# Mutating a minibinder against a mycobacterial ANTAR domain-containing protein

Target, an ANTAR domain-containing protein from Mycobacteriaceae (possibly one domain of it): MWPASWTNGYQNAPAQHLDQARTLHLAEGTLMALLRCRDRAAMDDLVEGARSACLSPYAVAAALVSVIAGDSAPDSQDPAHVLVRQRWGALLGL

Starting design, a 77-residue minibinder: MSEYSKRERRELIRFVKKIIRAMNAGADEITVRAGNIRVEITDDGYEVEFAEPSENDELIQHVAERFAFAFLLRRLQ

Structure prediction before any mutation:
Amino acid sequence: MWPASWTNGYQNAPAQHLDQARTLHLAEGTLMALLRCRDRAAMDDLVEGARSACLSPYAVAAALVSVIAGDSAPDSQDPAHVLVRQRWGALLGL
Amino acid sequence: MSEYSKRERRELIRFVKKIIRAMNAGADEITVRAGNIRVEITDDGYEVEFAEPSENDELIQHVAERFAFAFLLRRLQ
């Protein structure tokens, strides 16, 4: 049974907000695995990577999820994909 | 890093990849196995099983929890 508090604040959220939240949680979970770290440290690394490249955290999260799922071209020149490969590529085996 | 730790990292990454691919495919229930790890995510909750104890069990629980939350958010859409 899901804890009722897990969805607090999301029940009436617009679809775009739900999609963004889901993507951020997927990216956070991925980084926890890659970096072997806690939730806060994973999110901090995501945000720092985004800040360093002048990208939104959502754009970086979406790119990370796309890259790990194998849904992105390996030579994509999209700035978010470039950042993901530069910052986390070694950990991803790229 | 020890050879065993490198193997566990590869298993964890494979586990993450399988879950994300299942979510992107729109699966109604997710069952993923990667080496020592088995995770099941359904509308009723999630469950993580380990074939044997590992130093990464707590980390894997937290990762599974994060993905289970993402799964639930998709279901709200």

The site was mostly helical. The binder's second helix ran along target residues R22 to A33 and reached W2, W6 and Y10 near the target's N-terminus. Its first helix met target T30, A33, L34, I68 and A69, while a binder loop hydrogen-bonded to target M1 and W2.

All structures and effects on binding here came from computation, with nothing measured. Each candidate added two binder mutations to the parent, the best design so far, and was compared with it. Mutations were carried forward only when a candidate became the new parent.

## Candidate 1: N56W and A68L

Binder N56, in a loop, hydrogen-bonded to target R36, and A68, in the second helix, touched target W2. The candidate ranked about level with the parent. W56 lay against R36, but L68 had no lasting target contact, and the binder loop lost its hydrogen bonds to target M1 and W2. New contacts from the first helix may have offset these losses.

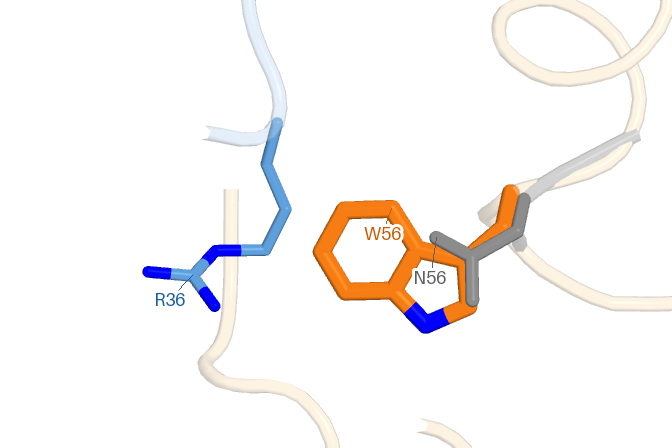
N56W beside target R36, with the old side chain gray, the new one orange and target residues blue. In every panel, a dashed line is a polar contact in that particular model; only those that persist from model to model count as bonds in the text.

## Candidate 2: V63L and R66H

In the binder's second helix, V63 rested on target M32 and A33. R66 lay along target H25, E28 and G29, hydrogen-bonding to H25 and forming a salt bridge with D39. The modelled interaction was essentially unchanged. L63 kept both of valine's partners, and H66 hydrogen-bonded to H25 and D39, which may have substituted for the salt bridge.

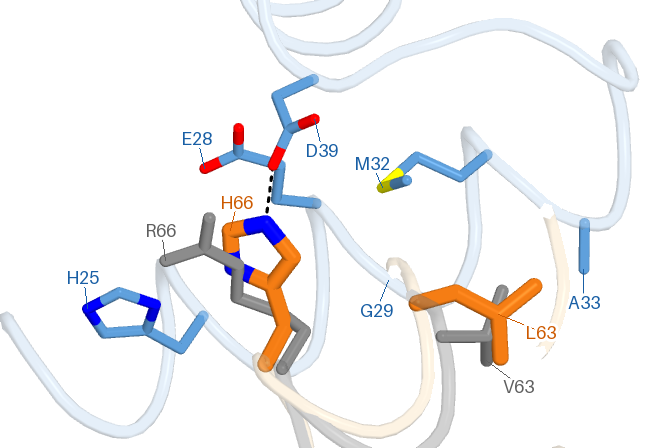
R66H and V63L with target H25, E28, G29, M32, A33 and D39.

## Candidate 3: I41Q and F69L

Binder I41, on a strand, touched target W2, while F69, in the second helix, sat among target W6, Y10 and H25. This pair ranked far lower. Q41 no longer held W2, L69 reached only H25, and the binder loop's hydrogen bonds to target M1 and W2 disappeared. Losing hydrophobic cover over several target aromatics was a plausible cause, though neither mutation could be blamed alone.

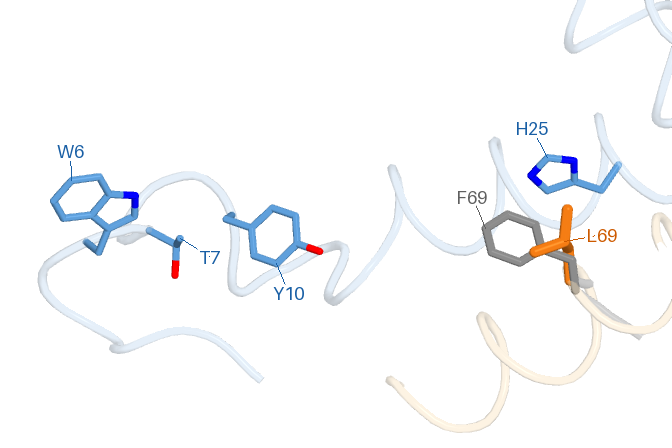
F69L with target W6, T7, Y10 and H25.

## Candidate 4: D43E and F67I

Binder loop residue D43 made a backbone hydrogen bond to target W2, and F67, in the second helix, covered target L26 and G29. The modelled interaction got much weaker. E43 preserved the hydrogen bond, whereas I67 only grazed L26 and G29. This suggested that isoleucine, which branches close to the backbone, fitted the patch poorly, although its effect was not isolated.

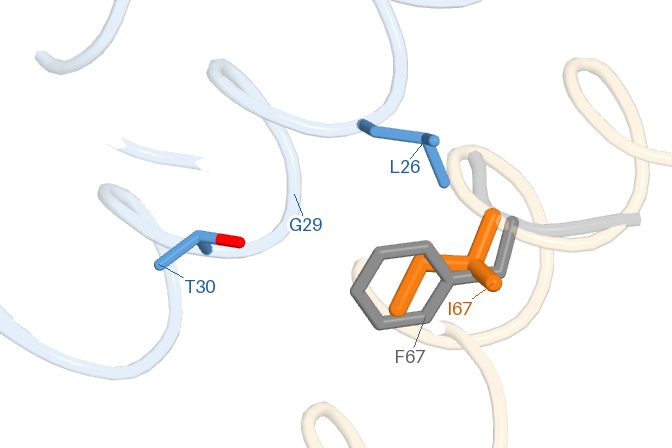
F67I with target L26, G29 and T30.

## Candidate 5: L59Q and F69M

Binder L59, early in the second helix, leaned on target R36, and F69 contacted target W6, Y10 and H25. The ranking hardly moved. Q59 stayed against R36 and added hydrogen bonds to the backbone of target M32 and C37. M69 lost Y10 but held H25 and, unlike leucine, W6. Methionine's longer reach may have helped, or the glutamine may have masked a cost.

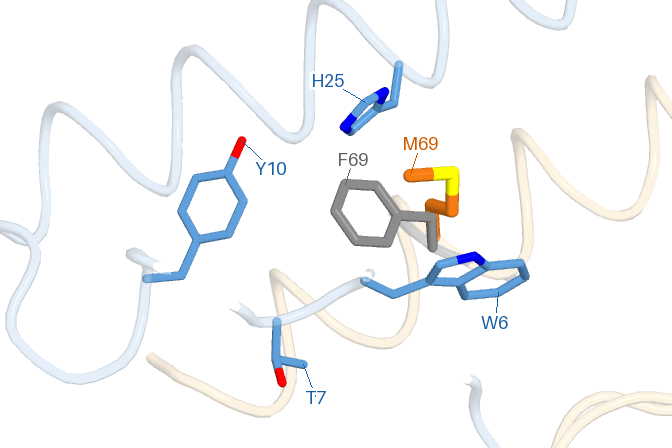
F69M with target W6, T7, Y10 and H25.

## Candidate 6: R21K and R66K

Binder R21, in the first helix, touched target A69 and hydrogen-bonded to its backbone. R66 bonded to target H25 and D39. With two lysines, the modelled interaction stayed about as strong. Both arginine hydrogen bonds went, but K21 still touched A69, and K66 formed salt bridges with target E28 and D39. Lysine apparently suited this acidic spot too.

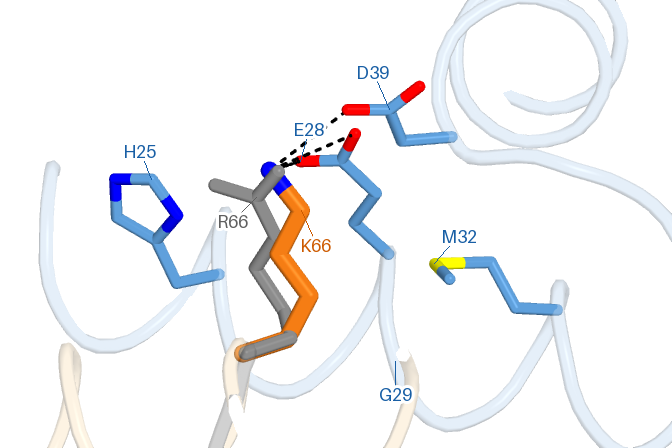
R66K with target H25, E28, G29, M32 and D39.

## Candidate 7: L12D and G45M

Binder L12, in the first helix, sat against target A33, and G45, on a strand, skimmed target M1 and W2. The candidate ranked neither clearly higher nor lower. D12 exchanged the A33 contact for a salt bridge with target R36, perhaps an even trade. M45 gained no more grip than glycine had.

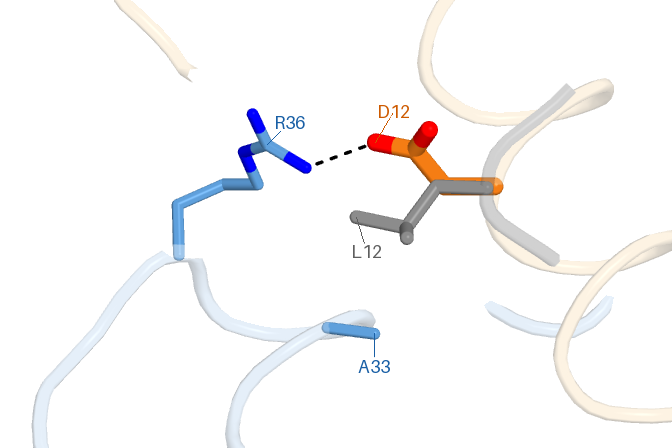
L12D with target A33 and R36.

## Candidate 8: M1S and F67L

The binder's own M1 had no persistent contact with the target, while F67 covered target L26 and G29. The candidate ranked higher and became the parent. S1 remained uninvolved, and L67 held L26 without G29. In the first helix, binder R9 gained contacts with target L34 and L91, and I13 with A33. Leucine may have let the binder settle differently while still covering L26, which isoleucine had scarcely done, but a contribution from M1S could not be excluded.

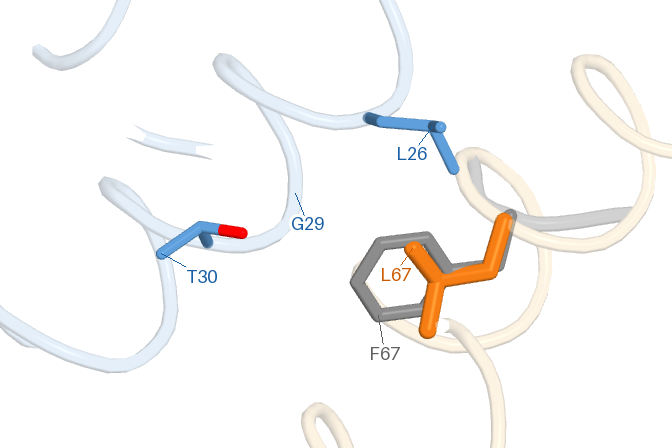
F67L with target L26, G29 and T30.

## Candidate 9: D43A and Y46R

Binder D43 made its backbone hydrogen bond to target W2, and Y46, on a strand, lay against target W2 and W6. The modelled interaction weakened. A43 kept the bond, but R46 touched only W2. Binder R9 also lost target L34 and L91 and came near the like charge of R36. That repulsion, along with losing an aromatic ring beside two tryptophans, probably contributed.

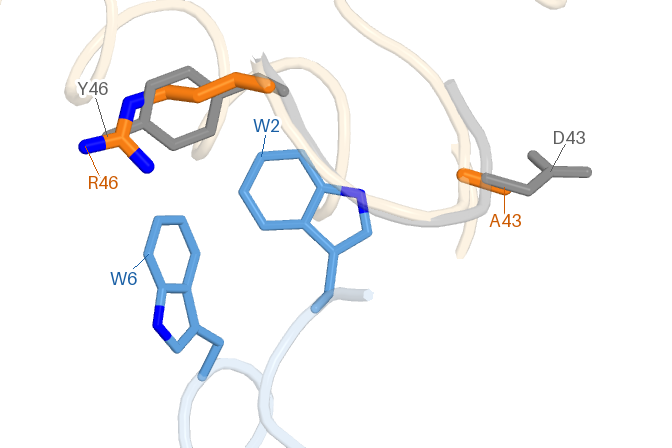
Y46R and D43A with target W2 and W6.

## Candidate 10: L59I and V63N

Binder L59 leaned on target R36, and V63, one helical turn along, rested on target M32 and A33. The result was a steep drop in rank. I59 retained R36, but N63 made only glancing contact, and binder L12 and I13 both lost target A33. A polar amide on this nonpolar patch seemed the likelier culprit, though the two mutations were tested only together.

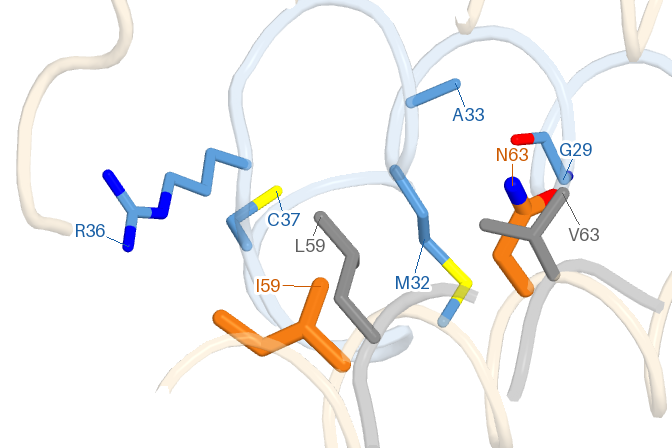
V63N and L59I with target G29, M32, A33, R36 and C37.

## Candidate 11: E8R and L72A

Binder E8, in the first helix, formed a salt bridge with target R36. L72, in the second, contacted target W2, W6 and T7. Little changed in the modelled interaction, even though R8 and A72 both nearly lost touch with the target. A new salt bridge from binder D57 to R36 may have replaced the old one, but the contacts did not explain why losing the leucine was tolerated.

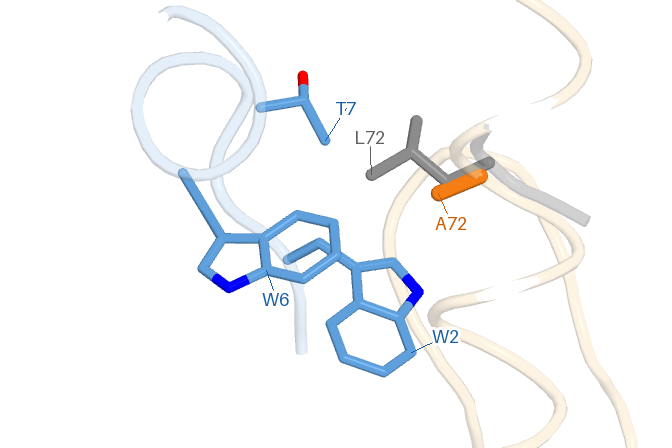
L72A with target W2, W6 and T7.

## Candidate 12: E8F and A70P

Binder E8 paired with target R36, and A70, within the second helix, touched target L26. This candidate ranked lower. F8 lay against R36 without a salt bridge, and P70 contacted target R22, H25 and L26. Since the bridge had proved dispensable with E8R, suspicion fell on proline, which lacks the backbone NH that a helix needs and may have strained it despite the extra contacts.

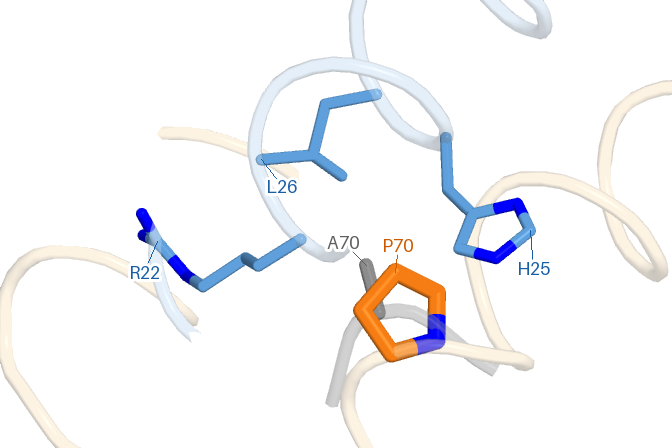
A70P with target R22, H25 and L26.

## Candidate 13: I19T and H62A

Binder I19, in the first helix, made no regular target contact, and H62, in the second, pressed against target M32. The modelled interaction got stronger, and both mutations joined M1S and F67L in the new parent. T19 stayed clear of the target, A62 only brushed M32 and R38, and binder R9 and I13 lost some packing. The contacts therefore did not explain the gain. Alanine might have relieved crowding or steadied the helix, but neither mutation was tested alone.

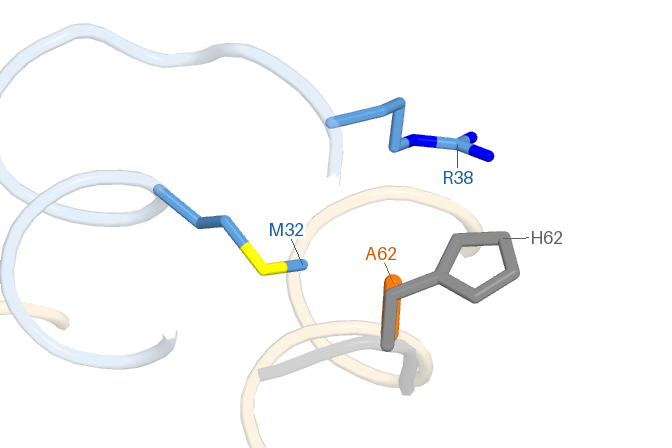
H62A with target M32 and R38.

## Candidate 14: Y4W and K17R

In the binder's first helix, Y4 had no consistent target partner and K17 lay on target I68. The candidate ranked much the same as the parent. W4 found no partner either, while R17 kept I68 and added a hydrogen bond to its backbone. Such a bond may gain little when water can make it equally well.

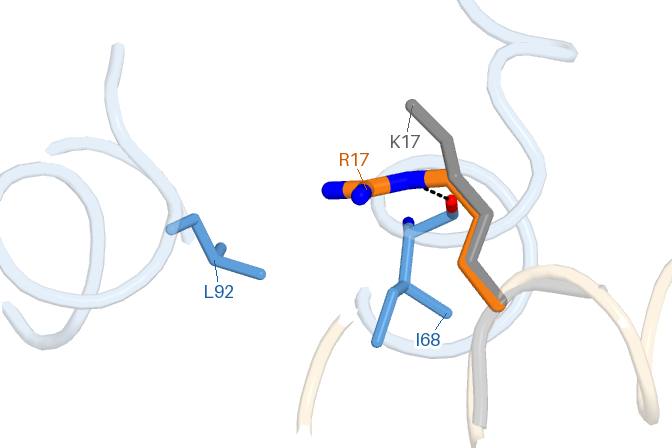
K17R with target I68 and L92.

## Candidate 15: S2P and N24L

Binder S2, at the start of the first helix, was free of the target, and N24, much farther along, hydrogen-bonded to target D71. No clear shift in rank followed. P2 remained free, and L24 gave up the bond for faint contact with target V65, A69 and D71. The hydrogen bond thus appeared to contribute little.

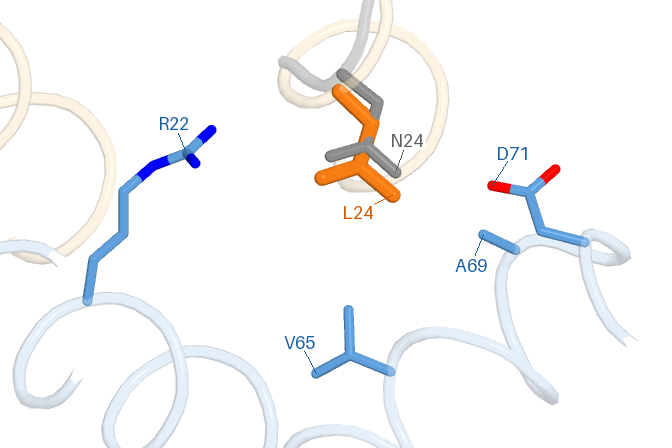
N24L with target R22, V65, A69 and D71.

## Candidate 16: N24Q and V63W

Binder N24 bonded to target D71, and V63 rested on target M32 and A33. The modelled interaction became far weaker. Q24 kept its bond and W63 touched target G29 as well as M32 and A33, but binder R21 lost its packing against target A69 and D44 its bond to target M1. With position 24 having tolerated leucine, the likelier explanation was that tryptophan was too bulky and shifted the binder.

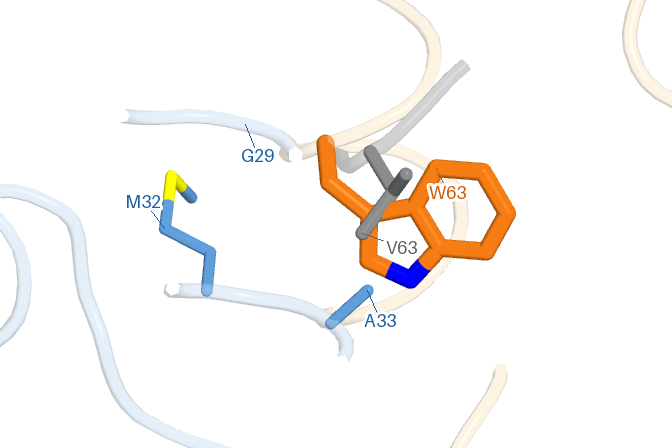
V63W with target G29, M32 and A33.

## Candidate 17: L12M and D44E

Binder L12 touched target A33, and loop residue D44 shared a backbone-to-backbone hydrogen bond with target M1. The ranking held roughly steady. Both contacts survived, as suited a nonpolar swap and a bond that used no side chain. New contacts from binder Y4 to target A33 and R36 brought no evident benefit.

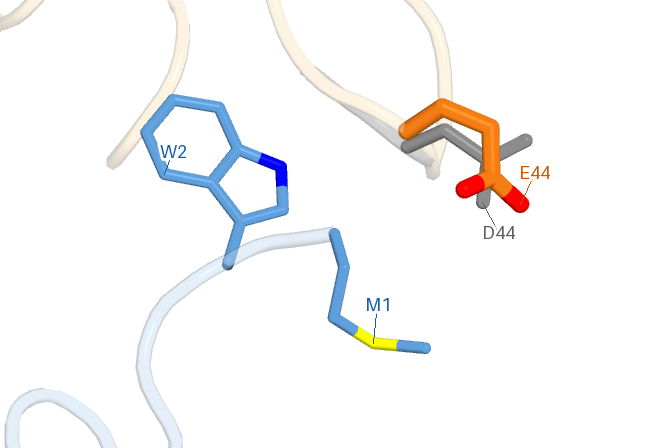
D44E with target M1 and W2.

## The overall best design

Candidate 13 was the best, carrying M1S, I19T, H62A and F67L. It ranked higher than the starting design, and its interface was predicted with confidence.

Final sequence: SSEYSKRERRELIRFVKKTIRAMNAGADEITVRAGNIRVEITDDGYEVEFAEPSENDELIQAVAERLAFAFLLRRLQ

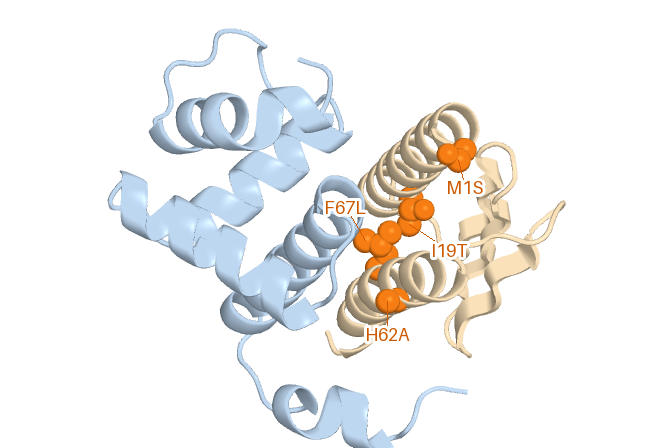
The whole final complex, with the target pale blue, the binder pale orange and side chains that differ from the start as orange spheres.

## What this target wants from a binder

The predictions favored a second helix with well-fitted nonpolar side chains, though paired mutations left each position's share uncertain. Binder position 63 suited valine or leucine against target M32 and A33. At 67, leucine on target L26 accompanied a gain, as did alanine at 62. Position 69 suited phenylalanine, or perhaps methionine, reaching target W6 and H25, and tyrosine at 46 covered target W2. Binder L73 on target Y10, A21 and R22, and V16 on T30 and I68, persisted but were never varied.

Polar positions were more forgiving. Arginine, lysine and histidine at binder position 66 all engaged target D39, and the backbone bonds at 43 and 44 survived side-chain changes.

The predictions disfavored candidates with asparagine or tryptophan at binder position 63, isoleucine at 67, proline at 70, arginine at 46, or glutamine at 41 together with leucine at 69. Preserving the nonpolar fit and the helix appeared to matter more than adding hydrogen bonds.